Interviewer: The target is an HTH arsR-type domain-containing protein, with this sequence: MSSSAAKYDVFQAIADPTRREVLRLLSDKELPISKITDHFPMSRTAVVKHLHILSEANLVSGRKSGREKIYRLHPEPLEELQQWLSYYERFWDNKLSMLKHIVENEE

The starting nanobody, numbered sequentially rather than by an antibody scheme, is: DVQLVESGGGLVQPGGSLRLSCAASGILILPLRELWFRQAPGKEREFIGAILAGGGHTWYAYSEKGRFTISRDNSKNTLYLQMNSLRPEDTAVYYCAALVFDLVTMRFGVYWGQGTLVTVSS

Here is the predicted structure of the unmutated complex.
């Protein structure tokens, strides 16, 4: 009943490498759309489409500041992904062995 | 790069308590399993316990016998180690470690903190 109000699946939103890179750019600071666009070899229109998809998944939001739209990251939907990955990790039949293996190999 | 940073170490008297913290930098790094280890001078690194970041399930090394409690605060993305009834034998550098999933590379990785010193002495 009281489920998340996210309009789009967070998994769908992050499936694209460009969208994951957009999220990385925003992980340290807010950026105006012009600075986001400068990072990619694609049109501003294509970048805006990616930002729209991310926004519909509640992963980013834009606010107007003067003549620019400034985007920032909202990490809360990533908690669903974290929970999903953590749940399925146990099905690899070696959760405790994996921890021990990781520690002993330190690679 | 992912950084794990421990804090909360220091000098404490026998029988005392101390809470260590471990904060992860990088919001596109999803911790899946978080662990505490310690290393006393001249000794091998020793596993203390672990927690599933997504579900909160914990487990501990057999030797800890309920003196230590691992928890996390999801809103702060911070891992904790509560240590009670401390003894001089607990003197060590304490490390956090995490098995993570890196959303940029879509790969698993293991990261370690730099450590925080806990000294138990009168």
């Amino acid at each position: 009943m009281s489920s998340s109000a996210a309009k789009y699946d967070v998994f769908q939103a992050i499936a694209d490498p460009t969208r994951r890179e957009v999220l990385r750019l925003l992980s340290d600071k807010e950026l105006p759309i012009s600075k986001i666009t400068d990072h990619f070899p694609m049109s501003r229109t294509a970048v805006v489409k990616h930002l729209h998809i991310l926004s519909e998944a509640n992963l980013v939001s834009g606010r107007k500041s003067g003549r620019e739209k400034i985007y920032r990251l909202h990490p809360e939907p990533l908690e669903e992904l974290q929970q999903w990955l953590s749940y399925y990790e146990r099905f690899w039949d070696n959760k405790l062995s994996m921890l021990k293996h990781i520690v002993e190999n330190e690679e | 790069d992912v950084q794990l940073v421990e804090s909360g170490g220091g000098l404490v008297q026998p029988g005392g308590s101390l809470r260590l913290s471990c904060a992860a930098s990088g919001i596109l790094i999803l911790p899946l399993r978080e662990l505490w280890f310690r290393q006393a001078p001249g000794k091998e690194r020793e596993f203390i316990g672990a927690i599933l970041a997504g579900g909160g399930h914990t487990w501990y090394a057999y030797s800890e016998k309920g003196r230590f409690t691992i928890s996390r605060d999801n809103s702060k993305n911070t891992l904790y180690l509560q240590m009670n009834s401390l003894r001089p034998e607990d003197t060590a550098v304490y490390y956090c470690a995490a098995l993570v999933f890196d959303l940029v590379t879509m790969r698993f990785g293991v990261y370690w903190g730099q450590g925080t010193l806990v000294t138990v002495s009168s």

Designer: All structures and binding outcomes here are computed predictions, not measurements.

Interviewer: How does L30→F, in the binder's CDR1, change affinity for the target?

Designer: It is predicted to lower it. Leucine rests against L81 and Q82 on a target helix, while the phenylalanine variant cannot be placed reliably. The larger, rigid ring may not fit there.

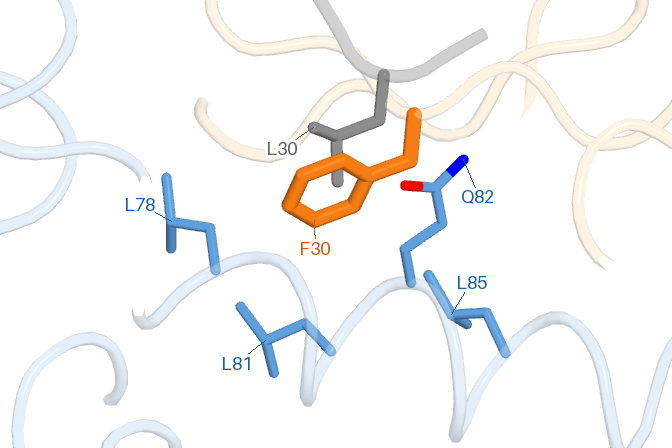
Binder mutation L30→F, with the old side chain gray, the new one orange, and target L78, L81, Q82 and L85 blue. Each close-up shows one of several predicted models, with close polar atoms joined by dashes; the text goes by what most predictions agree on, which may be fewer bonds.

Interviewer: Does R33→A, also in CDR1, make the binder stickier?

Designer: No, it is modelled as about equally sticky. Arginine's salt bridge to target E89 disappears, and alanine only grazes target L99. The binder shifts: its L28, L30 and L35 gain contacts with target S27, L85 and V103 respectively, while its F108 leaves target W92. Those gains may offset the losses. The parent sequence, the best so far, stays unchanged.

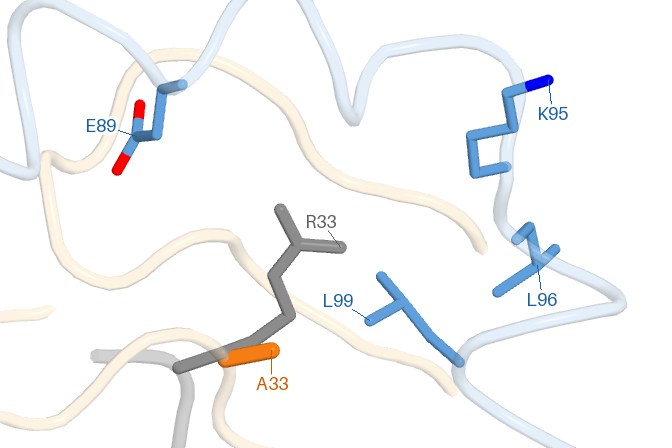
R33→A with target E89, K95, L96 and L99.

Interviewer: Would L103→P, in CDR3, be worth keeping for binding?

Designer: No, predicted binding declines sharply. Leucine lies against target L78 and L81, and its backbone hydrogen-bonds to target R20. With proline, no dependable complex emerges. Proline has less reach and constrains the backbone, either of which could spoil this fit.

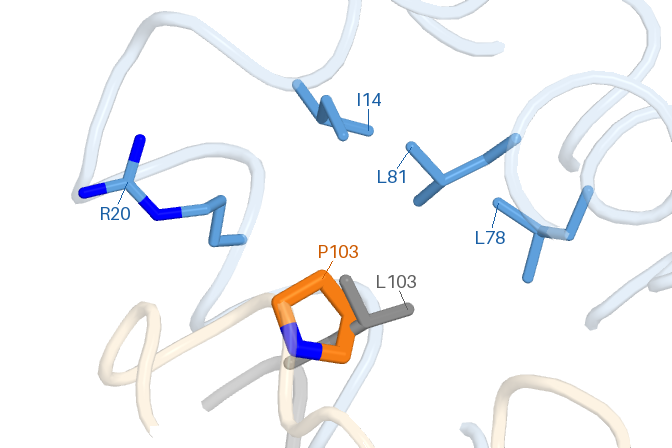
L103→P with target I14, R20, L78 and L81.

Interviewer: Can the R33→S variant out-bind the parent sequence?

Designer: No, it is predicted to fall far short. Serine cannot form arginine's salt bridge with target E89, and the binder's placement becomes uncertain. Yet alanine also gives up that bridge and ties, so the contacts do not explain the difference.

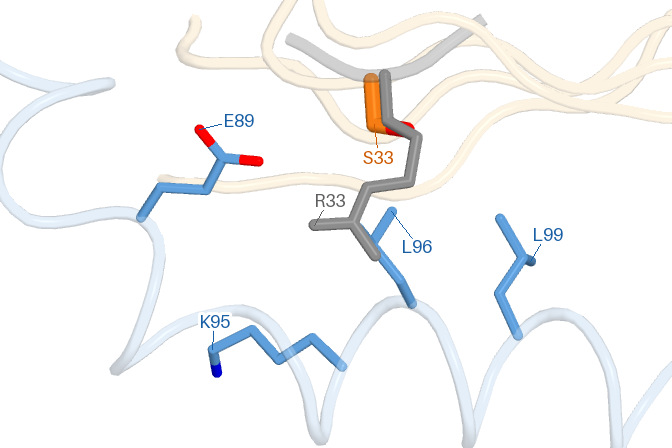
R33→S with target E89, K95, L96 and L99.

Interviewer: If the V110→F variant were built, would it beat the parent sequence?

Designer: Probably not; they are expected to be even. This CDR3 valine has no consistent target contact, whereas phenylalanine reaches target L99. An extra hydrophobic contact does not necessarily bring an advantage, and valine stays.

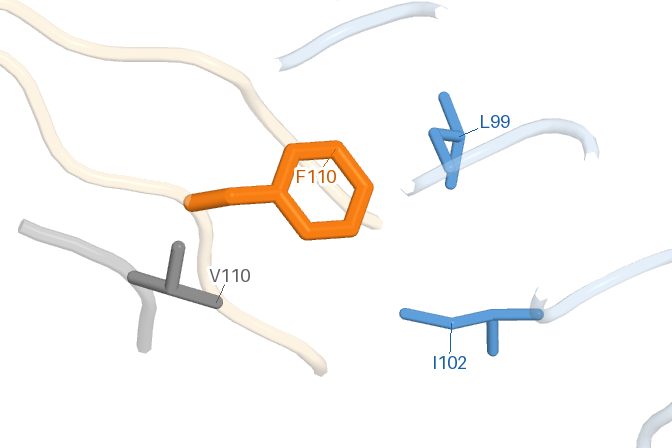
V110→F with target L99 and I102.

Interviewer: What does P31→I, in CDR1, do to affinity?

Designer: It lowers the predicted affinity. Proline's backbone accepts a hydrogen bond from target Q82, and the isoleucine variant has no clear binding position. Isoleucine has the same backbone carbonyl, so proline's contribution may be to hold the loop in shape.

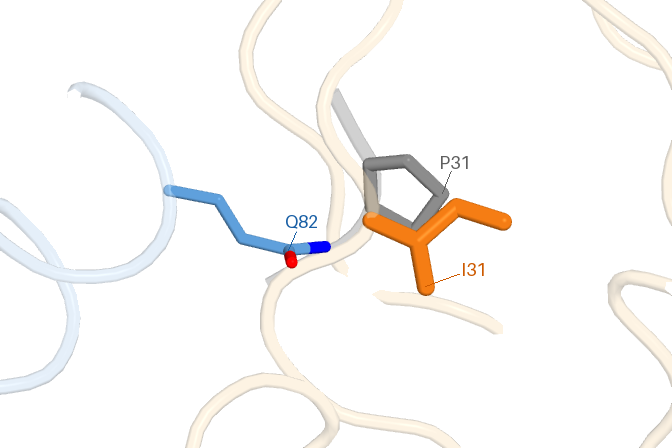
P31→I with target Q82.

Interviewer: Does L99→V, in the binder's CDR3, make it stickier?

Designer: No, it is computed to be about as sticky. The binder's leucine has no regular partner here, while valine touches the target's own L99. This conservative swap apparently adds too little to matter and is not carried forward.

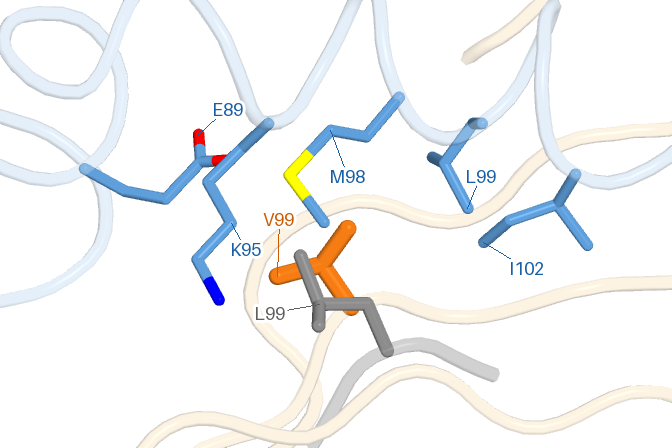
Binder L99→V with target E89, K95, M98, L99 and I102.

Interviewer: If R33→F were adopted, would it be worth keeping?

Designer: No, binding is expected to decline. An uncharged ring replaces the arginine that pairs with target E89, and no trustworthy arrangement results. Size alone cannot explain this position, since little serine fares worse still and alanine is tolerated.

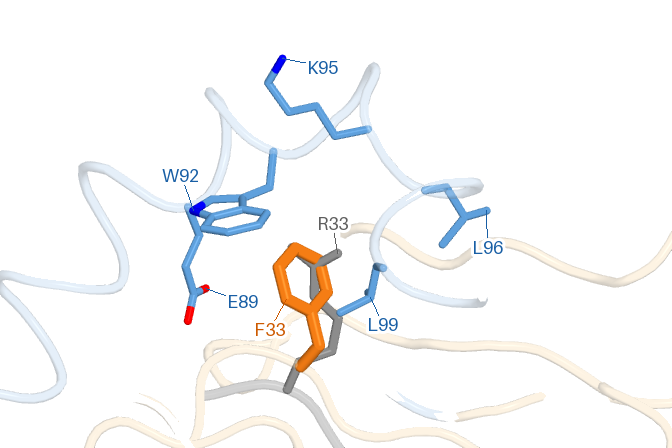
R33→F with target E89, W92, K95, L96 and L99.

Interviewer: Can A53→S, in CDR2, give tighter binding than the parent sequence?

Designer: No, the prediction is a tie. Alanine brushes target Q82, and serine brushes both Q82 and S86. A hydroxyl is compatible with these polar neighbours, but the contact seems too light to help. Alanine stays.

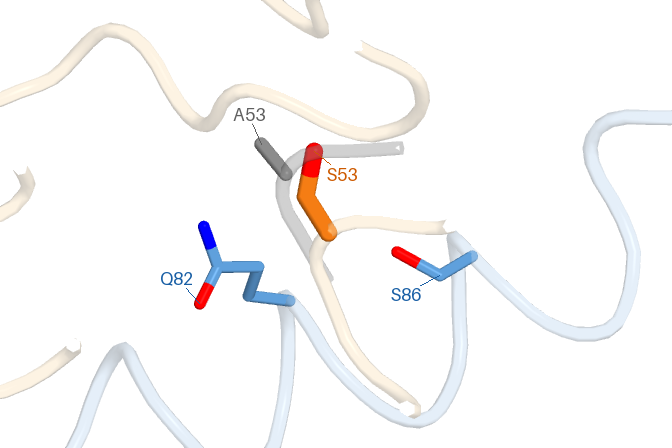
A53→S with target Q82 and S86.

Interviewer: Would a variant with F108→L, in CDR3, beat the parent sequence?

Designer: Probably not; their modelled binding is level. Phenylalanine leans on target W92, and leucine keeps that contact while adding target K95. An aromatic ring appears unnecessary here, but the mutation offers no gain and is left behind.

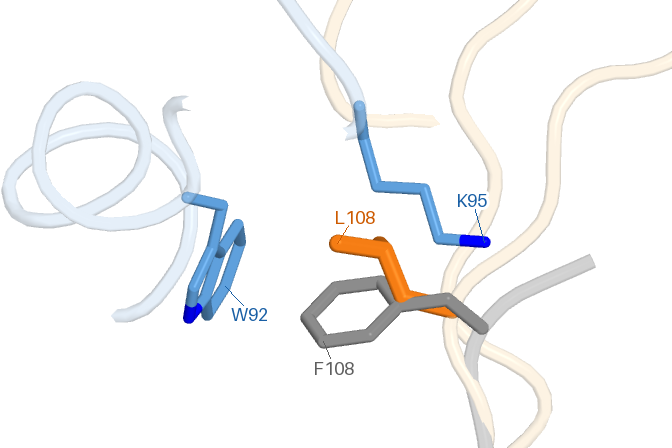
F108→L with target W92 and K95.

Interviewer: How does L103→I change affinity?

Designer: It is predicted to raise it. Isoleucine keeps leucine's contacts with target L78 and L81 and the backbone hydrogen bond to target R20, and also reaches target I14. Binder L28 gains target S27 too. The two side chains are equal in size, so branching closer to the backbone probably suits this hydrophobic patch better. The parent sequence now carries I103.

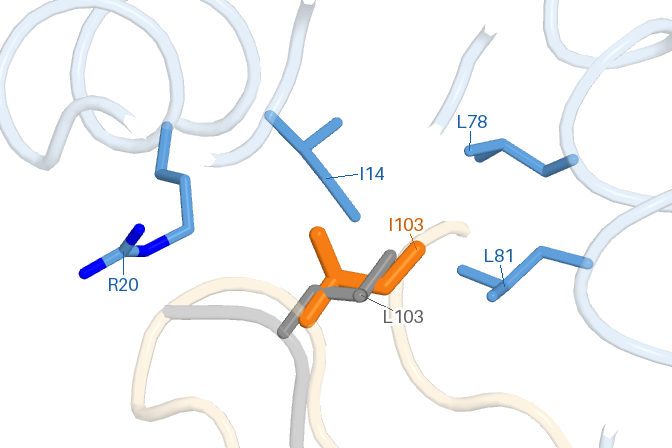
L103→I with target I14, R20, L78 and L81.

Interviewer: Does I103→T make that new parent sequence stickier?

Designer: No, it is predicted to be much less sticky. Isoleucine nestles among target I14, L78 and L81, but the threonine variant finds no convincing fit. Threonine branches at the same point, yet is shorter and has a hydroxyl, which is probably costly to bury among nonpolar side chains.

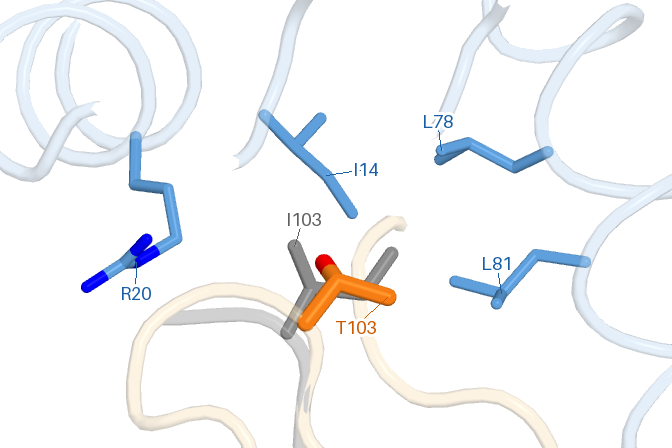
I103→T with target I14, R20, L78 and L81.

Interviewer: Would I27→F, in CDR1, be worth adopting?

Designer: No, computed binding declines. Isoleucine sits against target S27, L73 and P75, while phenylalanine meets target R24 instead. Next door, binder L28 loses target R24 and S27. The ring seems to fit poorly and to disturb its neighbour.

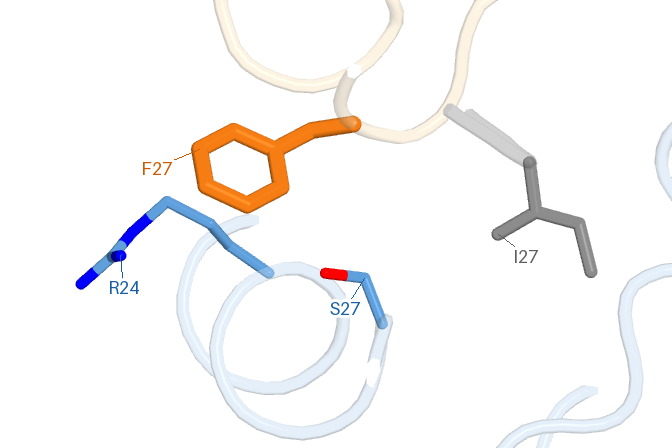
I27→F with target R24 and S27, the old binder overlaid on the new pose.

Interviewer: Can the binder's L99→F variant out-bind the parent sequence?

Designer: No, they are predicted to tie. In the current parent sequence, binder L99 touches target E89, and phenylalanine does likewise, while binder I103 loses its backbone hydrogen bond to target R20. Trading one nonpolar group for another beside a glutamate plausibly changes little. Leucine stays for this round.

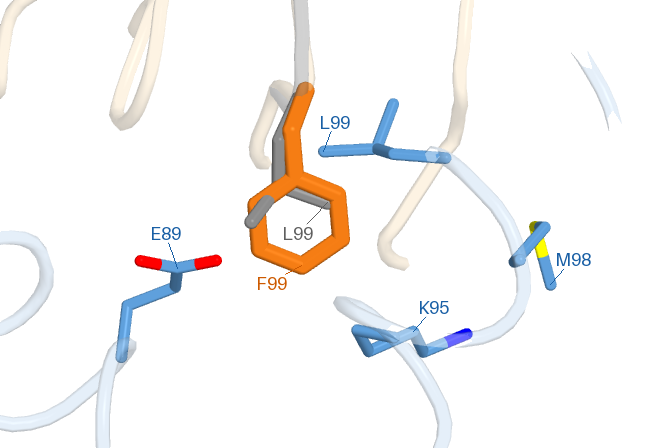
Binder L99→F with target E89, K95, M98 and L99.

Interviewer: Assuming the I27→W variant were built, would it come out ahead?

Designer: Probably not; it is expected to fall short. Tryptophan retains isoleucine's contacts with target L73 and P75 but loses target S27. Together with phenylalanine, this suggests the site prefers a compact aliphatic side chain to a broad ring.

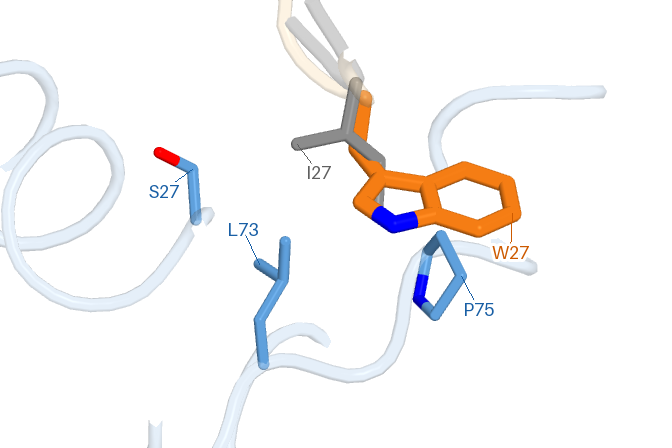
I27→W with target S27, L73 and P75.

Interviewer: How does L28→N, in CDR1, affect affinity?

Designer: Predicted affinity drops steeply. Leucine lies along target L23, R24 and S27, and with asparagine the complex is poorly defined. Asparagine is similar in size but polar, so this stretch of helix probably favors a hydrophobic partner. Even an arginine such as R24 offers a nonpolar stalk to lean on.

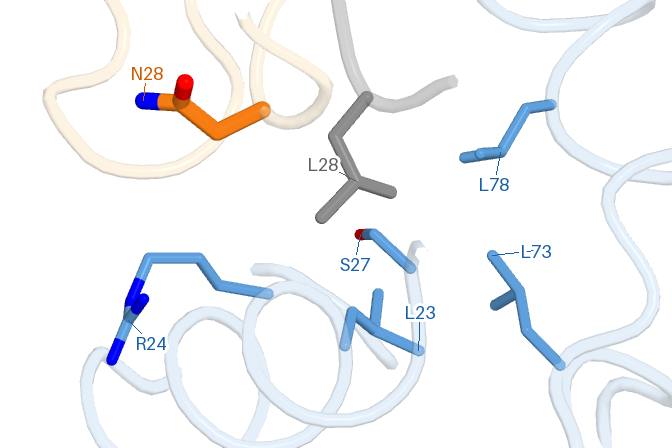
L28→N with target L23, R24, S27, L73 and L78.

Interviewer: Does L99→R make the binder stickier?

Designer: Yes, it is predicted to be far stickier. Where leucine merely touches target E89, arginine forms a salt bridge with it and lies against target W92. Binder L32 gains target Q82 and E89, and binder R33 adds a hydrogen bond to E89's backbone, although binder I103 loses its backbone bond to target R20. Since valine and phenylalanine only tie with leucine, a positive charge on a long side chain is the likely advantage. R99 joins the parent sequence.

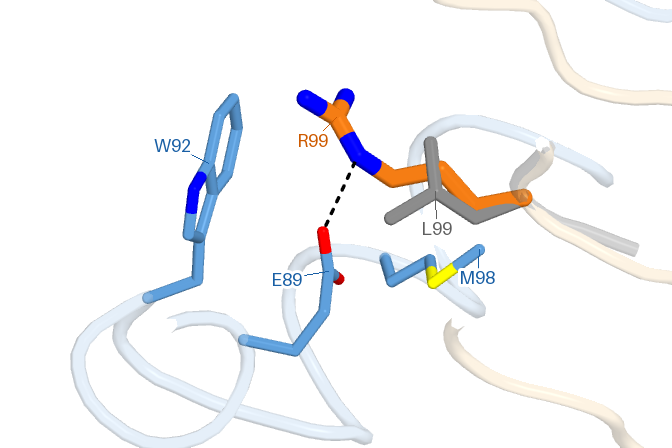
Binder L99→R with target E89, W92 and M98.

Interviewer: If R33→K were adopted, would it be worth keeping?

Designer: Not especially; predicted binding barely changes. Lysine loses the salt bridge to target E89 but still touches it and hydrogen-bonds to its backbone. It adds hydrogen bonds to target N94 and the backbone of target W92, while binder L32 loses target Q82. These changes may cancel out, and arginine stays.

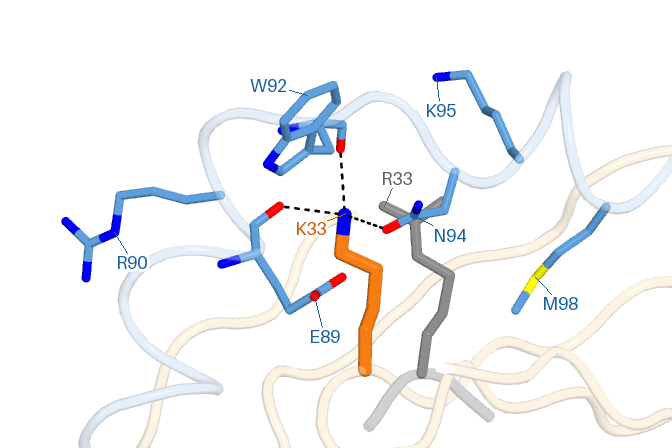
R33→K with target E89, R90, W92, N94, K95 and M98.

Interviewer: Which design ranks highest overall?

Designer: The one carrying L103→I and L99→R: DVQLVESGGGLVQPGGSLRLSCAASGILILPLRELWFRQAPGKEREFIGAILAGGGHTWYAYSEKGRFTISRDNSKNTLYLQMNSLRPEDTAVYYCAARVFDIVTMRFGVYWGQGTLVTVSS

It is predicted to bind far better than the start, with moderate confidence in the modelled interface.

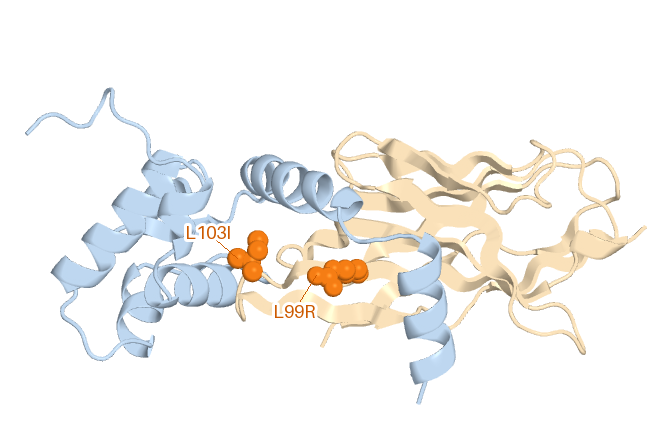
The whole final complex, with the target pale blue, the binder pale orange, and the side chains from L99→R and L103→I as orange spheres.

Interviewer: What does this target want from a binder?

Designer: The predictions favor well-fitted hydrophobic side chains and a positive charge beside target E89. In the binder's CDR3, that means isoleucine at 103 against target I14, L78 and L81, and arginine at 99 against target E89 and W92.

In CDR1, they favor aliphatic residues: I27 against target S27, L73 and P75, L28 against target L23 and S27, and L30 against target L81 and Q82. Proline is preferred at 31, with binder L32 lying along the same target helix. Position 33 accepts arginine or lysine when R99 is present, and tolerates alanine in the starting sequence. The mutations tried at binder positions 53, 108 and 110 make little difference.

The predictions argue against aromatic rings at binder positions 27 and 30, isoleucine at 31 and phenylalanine at 33, and most strongly against asparagine at 28, serine at 33, and proline or threonine at 103.